Student: The target is the copper homeostasis protein cutC homolog, with this sequence: MEVCVDSVQSAINAQAGGASRVELCSNLMEGGTTPSIGLLRVIKSQITIPVFVMIRSRGGDFCYNDLEMEVMKEDLLALKRAGADGFVFGVLTQDGEVNAAACQSLLDIARPCPVTFHRGNNIII

The starting minibinder is: LPPEKFRLRARDLRTGAVTGVQAWFFSDGSYLFLFDDTHRLYDFDDLAEVERFARENRLRLVRE

Co-folded model of the target and the binder:
Amino acid sequence: MEVCVDSVQSAINAQAGGASRVELCSNLMEGGTTPSIGLLRVIKSQITIPVFVMIRSRGGDFCYNDLEMEVMKEDLLALKRAGADGFVFGVLTQDGEVNAAACQSLLDIARPCPVTFHRGNNIII
Amino acid sequence: LPPEKFRLRARDLRTGAVTGVQAWFFSDGSYLFLFDDTHRLYDFDDLAEVERFARENRLRLVRE
């Protein structure tokens, strides 16, 4: 079972409750965005189950412009180096289809970390 | 240049379970796969890497 968390205490509670991994974000109540490196590092020091990190530069849709994509790429690389076990992201075209080229560019940075695709904000789910 | 989009069926050779896969083939010879059941994304540098992945995970991949 995967549990979404946005705090150190929530990550600790998720592991104690039997979660098999956590999905880490910031500001979960507003749909979740990329967490800070500090949050990831402290969580990794406190729990042993895998931590997948959300890469999402803003709330709203998944149709990012070039600068938003650059933010996501920089954050992904920094969080990978900080010890993320995997990533969650999604990029869509204006037509709601998977933006394969954009996803591939993020995967190139993420590998060899596993990646789960996410096609809507948390409010939709 | 947009990649060529196609679909695969992935059959688990141990269980017989089948899932759909969305796939893209890029001009540089690379592939992107998105598995329908797990939502996992995989990126492969070439066909040899795809074939190794299928073998290691005991999958038979068939184009639809």

Tutor: All structures and outcomes here come from computer prediction rather than measurement.

Student: What do the binder mutations His39Gly and Asp43Val do?

Tutor: Computed binding drops sharply, leaving no reliable pose. Originally, His39 makes a backbone hydrogen bond with target Phe117, and Asp43 forms a salt bridge with target Arg111. Glycine may loosen the binder's strand, and valine cannot keep the bridge, but their effects are inseparable here.

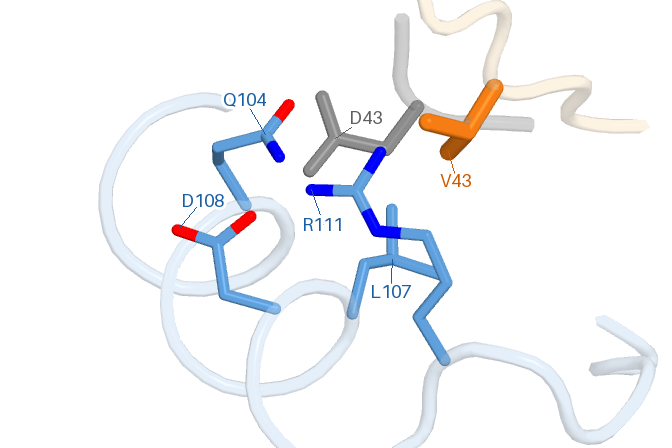
Asp43Val near target Gln104, Leu107, Asp108 and Arg111, with the old side chain gray, the new one orange and target residues blue. The close-ups each come from a single predicted structure, whose polar contacts are dashed; the description keeps to bonds found in a majority of the models.

Student: What about Ser30Ala with Asp45Glu?

Tutor: The pair is expected to hurt badly, and the placement becomes uncertain. Ser30 hydrogen-bonds to target Gln104, and Asp45 pairs with target Arg111. Alanine lacks the hydroxyl, while glutamate holds its charge farther out; either could matter.

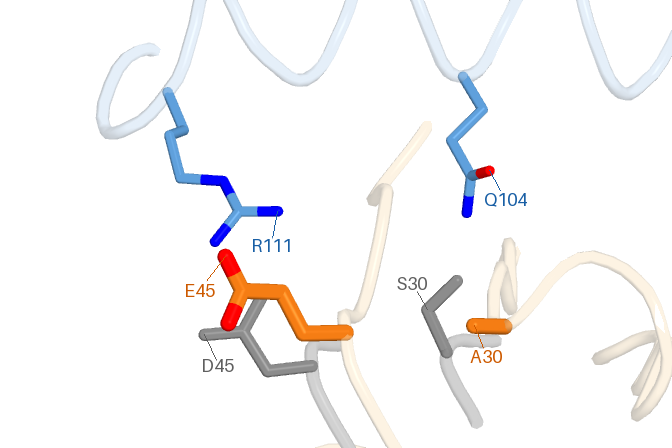
Ser30Ala and Asp45Glu, overlaid on the earlier pose, with target Gln104 and Arg111.

Student: And Phe26Asn with Arg40Trp?

Tutor: This variant is far less likely to bind, by the model, and has no dependable pose. Phe26 lies against Ala100, Ala101 and Gln104 on a target helix, which asparagine would cover poorly. Tryptophan removes Arg40's charge from beside target Arg21, but may fit badly against target Pro114 and Val115.

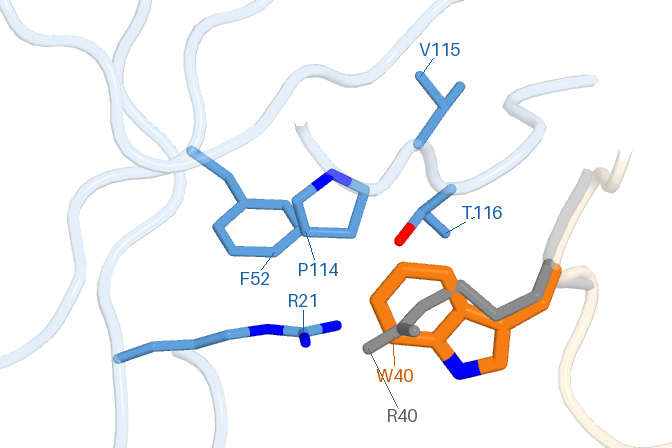
Arg40Trp near target Arg21, Pro114 and Val115.

Student: How does Leu34Tyr fare alone?

Tutor: It is predicted to bind worse. Tyrosine touches target Phe117, as leucine does, and binder Glu49 gains a salt bridge to target Arg111. These contacts don't explain the decline.

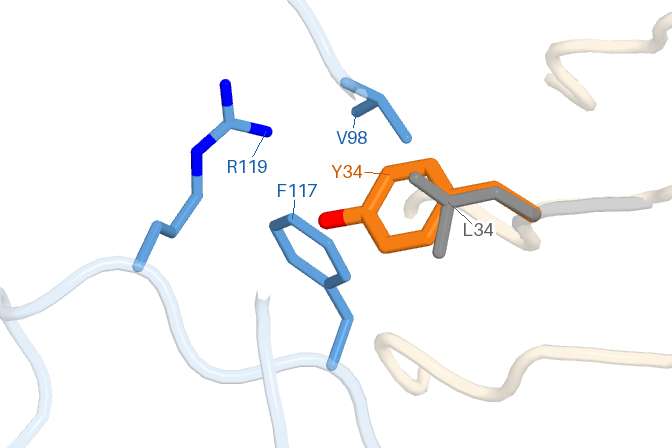
Leu34Tyr near target Val98, Phe117 and Arg119.

Student: What happens with Gln22Ile and Leu32Met?

Tutor: Computed binding goes down steeply, with no clear placement. Gln22 only grazes target Val98, whereas Leu32 rests on target Ala100. Both replacements are nonpolar, so shape might be the difficulty, though neither is tested alone.

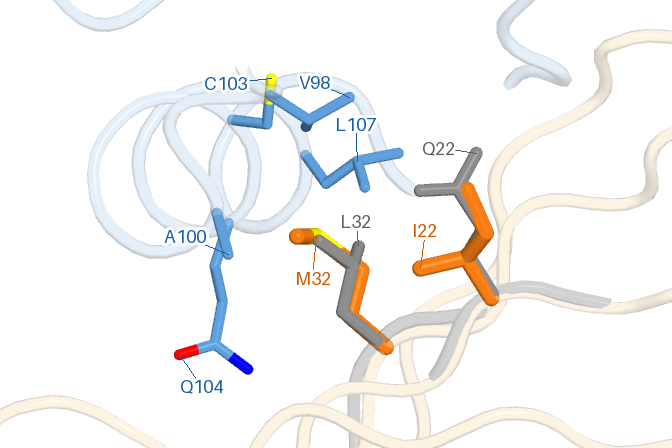
Gln22Ile and Leu32Met, overlaid on the earlier pose, with target Val98, Ala100 and Gln104.

Student: And Leu34Glu with His39Tyr?

Tutor: The model makes binding much less likely and cannot settle on a pose. Both original residues meet target Phe117, Leu34 by packing and His39 through its backbone. A charge beside that nonpolar ring is plausibly costly, although the tyrosine may contribute.

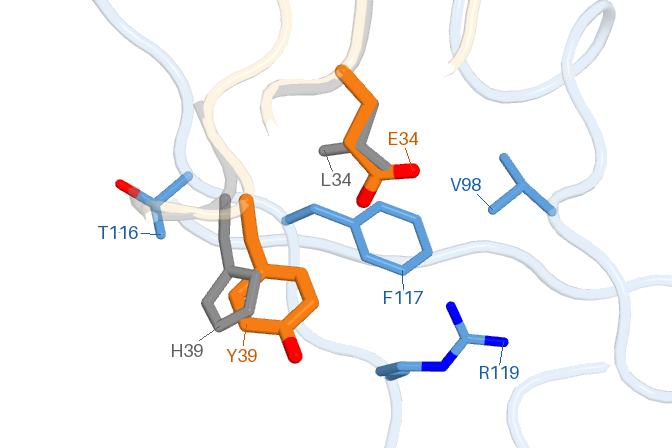
Leu34Glu and His39Tyr, overlaid on the earlier pose, with target Val98 and Phe117.

Student: What do Pro3Glu and Phe26Ala do?

Tutor: They are expected to hurt severely, and no trustworthy pose emerges. Pro3 just brushes target Ala100, while Phe26 covers it and its neighbors. Losing the ring seems the likelier cause, but the pair cannot establish that.

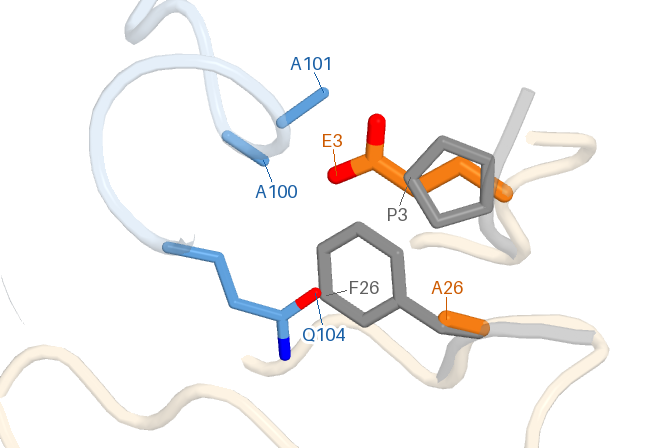
Pro3Glu and Phe26Ala, overlaid on the earlier pose, with target Ala100, Ala101 and Gln104.

Student: How about Phe26Tyr with Leu41His?

Tutor: Predicted binding is far worse, and the pose is unresolved. Tyrosine keeps the ring at 26 but adds a hydroxyl. Leu41 sits among target Leu107, Val115 and Phe117, a greasy patch that probably suits polar histidine poorly. Either mutation could be responsible.

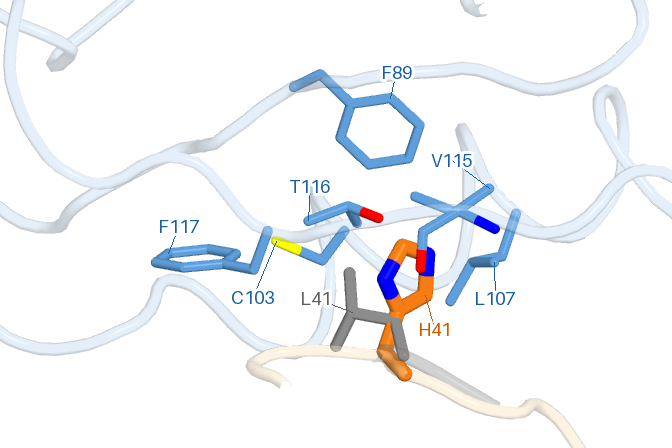
Leu41His, overlaid on the earlier pose, with target Leu107, Val115 and Phe117.

Student: And Phe26His with Asp43Glu?

Tutor: Again computed binding falls a long way, without a credible pose. Histidine offers the target helix a smaller, more polar ring. Glutamate retains the negative charge that, in Asp43, lies near both target Arg111 and the like-charged target Asp108. Their shares of the loss are unknown.

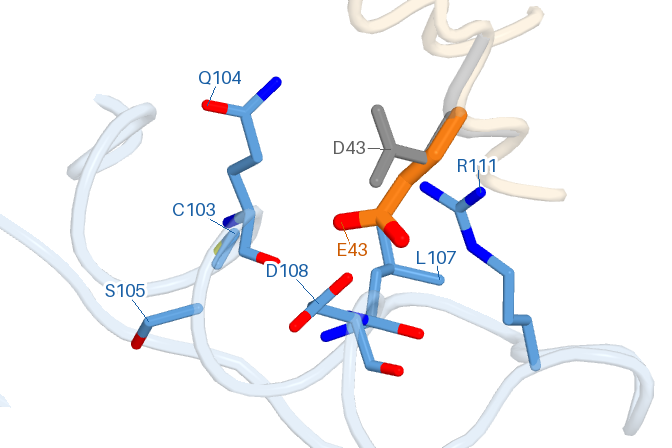
Asp43Glu, overlaid on the earlier pose, with target Leu107, Asp108 and Arg111.

Student: What does Asp43Thr do?

Tutor: Computed binding goes up, and this becomes the working design. Threonine gives up the salt bridge but packs against target Leu107 and Arg111 and hydrogen-bonds to target Gln104. Binder Tyr31 adds a backbone hydrogen bond to that glutamine, and binder Glu49 pairs with the arginine. Removing a negative charge beside target Asp108 probably helps too. Valine also removes it in the first round, but there His39Gly clouds the comparison.

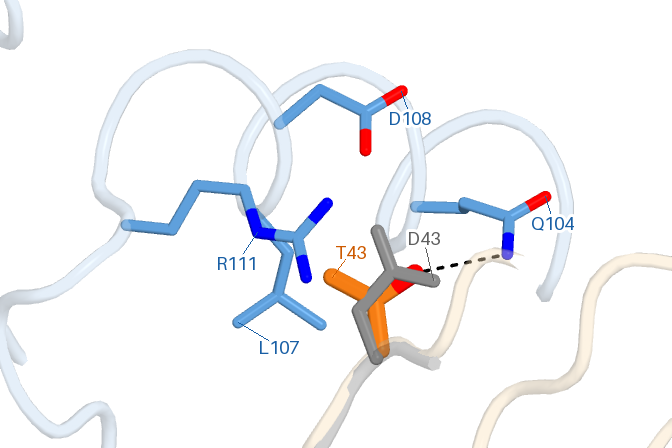
Asp43Thr near target Gln104, Leu107, Asp108 and Arg111.

Student: On that design, what about Ala17Glu with Leu32Val?

Tutor: The variant is predicted to bind much worse, with no convincing placement. Ala17 has no stable contact with the target, so glutamate might act through the binder's fold. Alternatively, valine may be too short to replace Leu32 against target Ala100.

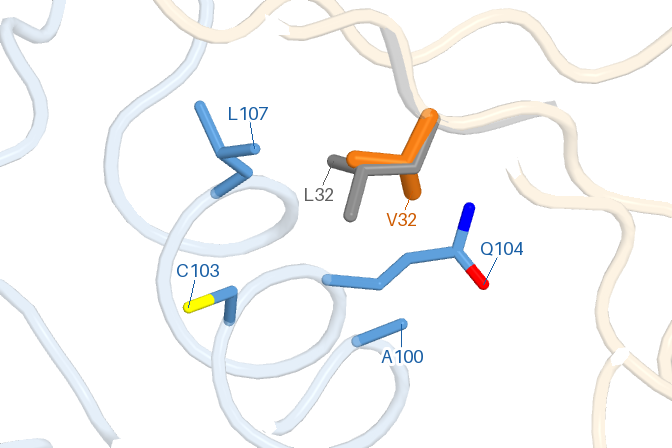
Leu32Val, overlaid on the earlier pose, with target Ala100, Cys103, Gln104 and Leu107.

Student: And Phe26Ser by itself?

Tutor: Binding becomes far less likely in the model, and the pose is no longer reliable. This isolates position 26: small, polar serine presumably cannot replace the ring's broad contact with target Ala100, Ala101 and Gln104.

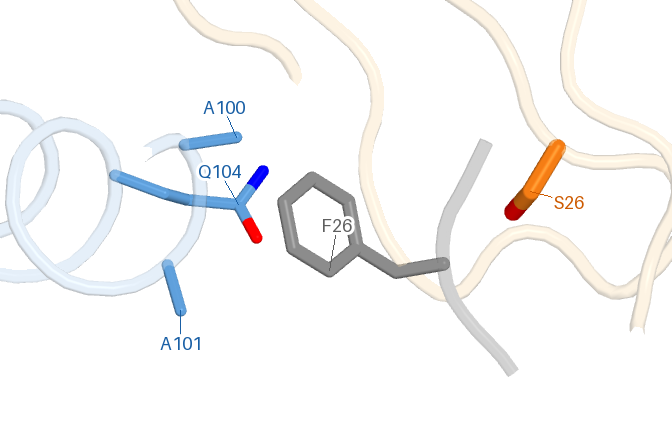
Phe26Ser, overlaid on the earlier pose, with target Ala100, Ala101 and Gln104.

Student: How does Thr43Ile compare?

Tutor: Computed binding stays about level, so Thr43 remains. Isoleucine packs against target Gln104 and Leu107, while the hydrogen bonds from binder residues 43 and 31 to that glutamine disappear. Packing may compensate, or shedding aspartate's charge may matter more than those bonds.

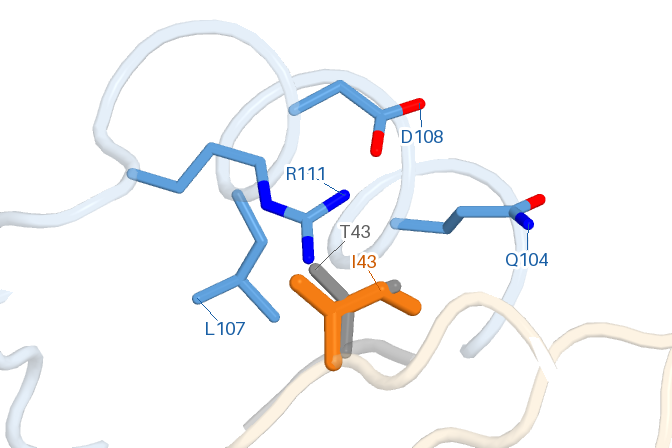
Thr43Ile near target Gln104, Leu107, Asp108 and Arg111.

Student: What about Phe25Arg with Leu41Met?

Tutor: The pair is predicted to bind better, and both mutations enter the working design. Met41 keeps the backbone hydrogen bond to target Val115 and the packing on target Leu107 and Phe117. It no longer packs on the valine, but reaches target Phe89 and Cys103. Its longer, flexible chain may fill this patch better. Position 25 has no lasting target contact before or after, though an indirect contribution remains possible.

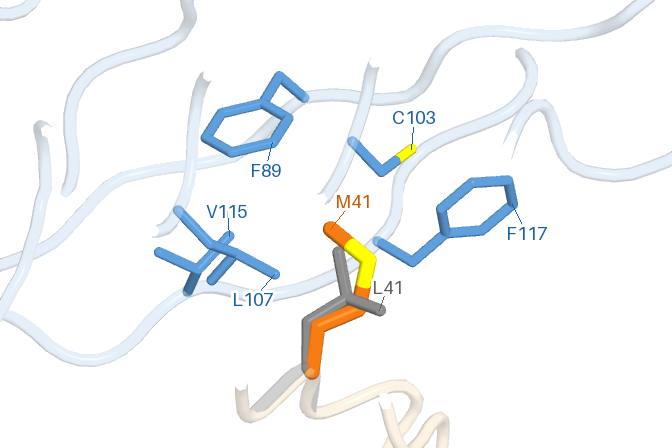
Leu41Met near target Phe89, Cys103, Leu107, Val115 and Phe117.

Student: And Leu32Ile?

Tutor: It is expected to make little difference, and Leu32 stays. Isoleucine touches target Cys103, Gln104 and Leu107 as well as Ala100. However, binder Met41 loses target Phe89, and binder Tyr31 and Thr43 lose their hydrogen bonds to target Gln104. The gains and losses seem to cancel.

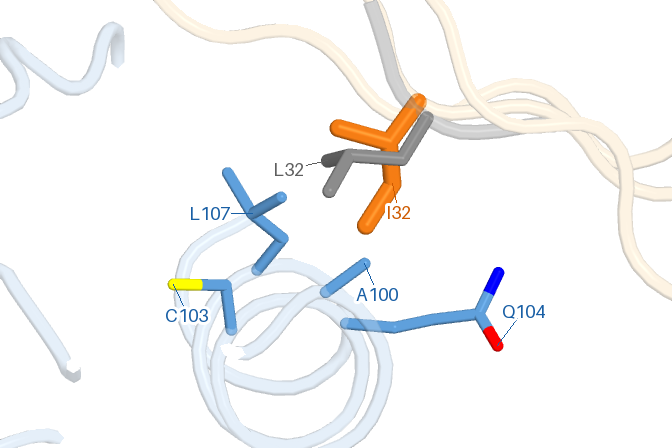
Leu32Ile near target Ala100, Cys103, Gln104 and Leu107.

Student: What comes of Phe26Met with Glu49Arg?

Tutor: Computed binding goes down, so neither is kept. Methionine holds on to target Ala100 and Gln104 but misses Ala101. Arg49 loses glutamate's salt bridge to target Arg111 and finds no steady partner. Binder Tyr31 also loses its hydrogen bond, and Thr43 its packing on that target arginine. Both mutations could contribute.

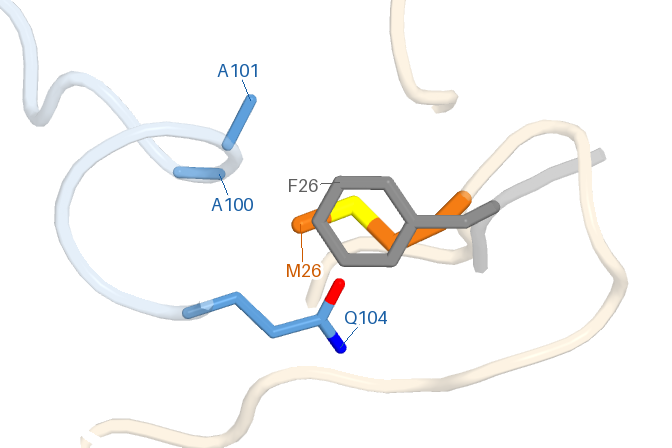
Phe26Met near target Ala100, Ala101 and Gln104.

Student: And Met41Lys?

Tutor: It is expected to hurt greatly, leaving no dependable pose. Lysine is long and flexible like methionine, but would place a charge among target Phe89, Cys103, Leu107 and Phe117. Burying that charge is the probable cost.

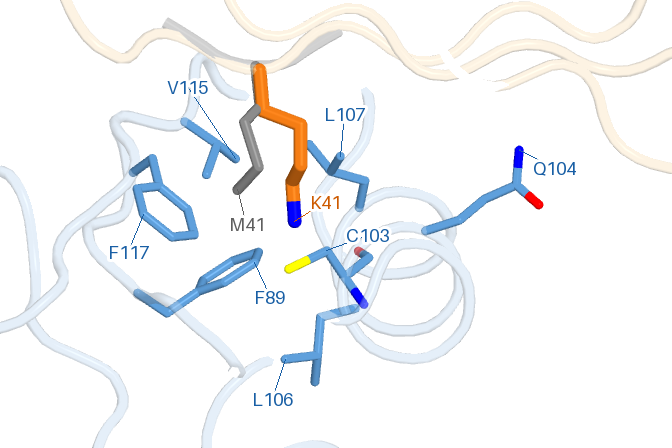
Met41Lys, overlaid on the earlier pose, with target Phe89, Cys103, Leu107 and Phe117.

Student: Which design is best overall?

Tutor: The one carrying Phe25Arg, Leu41Met and Asp43Thr. It is predicted to bind far better than the start, with a confidently modelled interface: LPPEKFRLRARDLRTGAVTGVQAWRFSDGSYLFLFDDTHRMYTFDDLAEVERFARENRLRLVRE

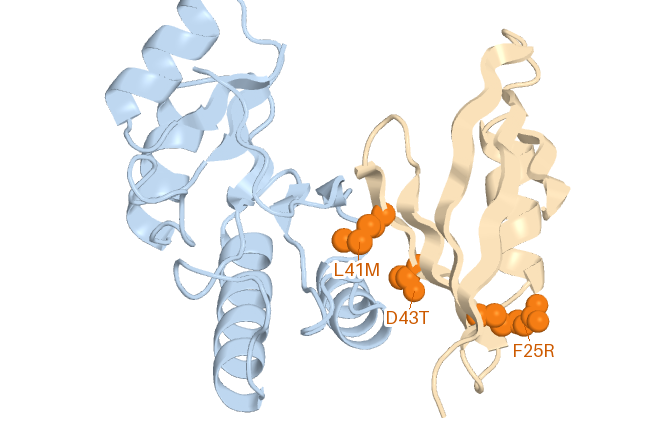
The final complex, with the target pale blue, the binder pale orange and side chains that differ from the start as orange spheres.

Student: So what does this target want from a binder?

Tutor: The predictions favor a binder strand whose backbone pairs, at positions 39 and 41, with target Phe117 and Val115, surrounded by nonpolar side chains. That means methionine at 41 for the greasy patch, leucine at 34 against target Phe117, and leucine or isoleucine at 32. Phenylalanine at 26 covers the target helix, with binder Trp24 alongside on target Val98 and Ala100.

At 43, they favor uncharged threonine or isoleucine over aspartate. Around the rim, binder Ser30 hydrogen-bonds to target Gln104, binder Asp45 and Glu49 pair with target Arg111, and binder Lys5 with target Glu97, though none of these is tested alone.

The predictions argue against a small polar residue at 26, lysine at 41, tyrosine at 34, and a negative charge at 43 beside target Asp108.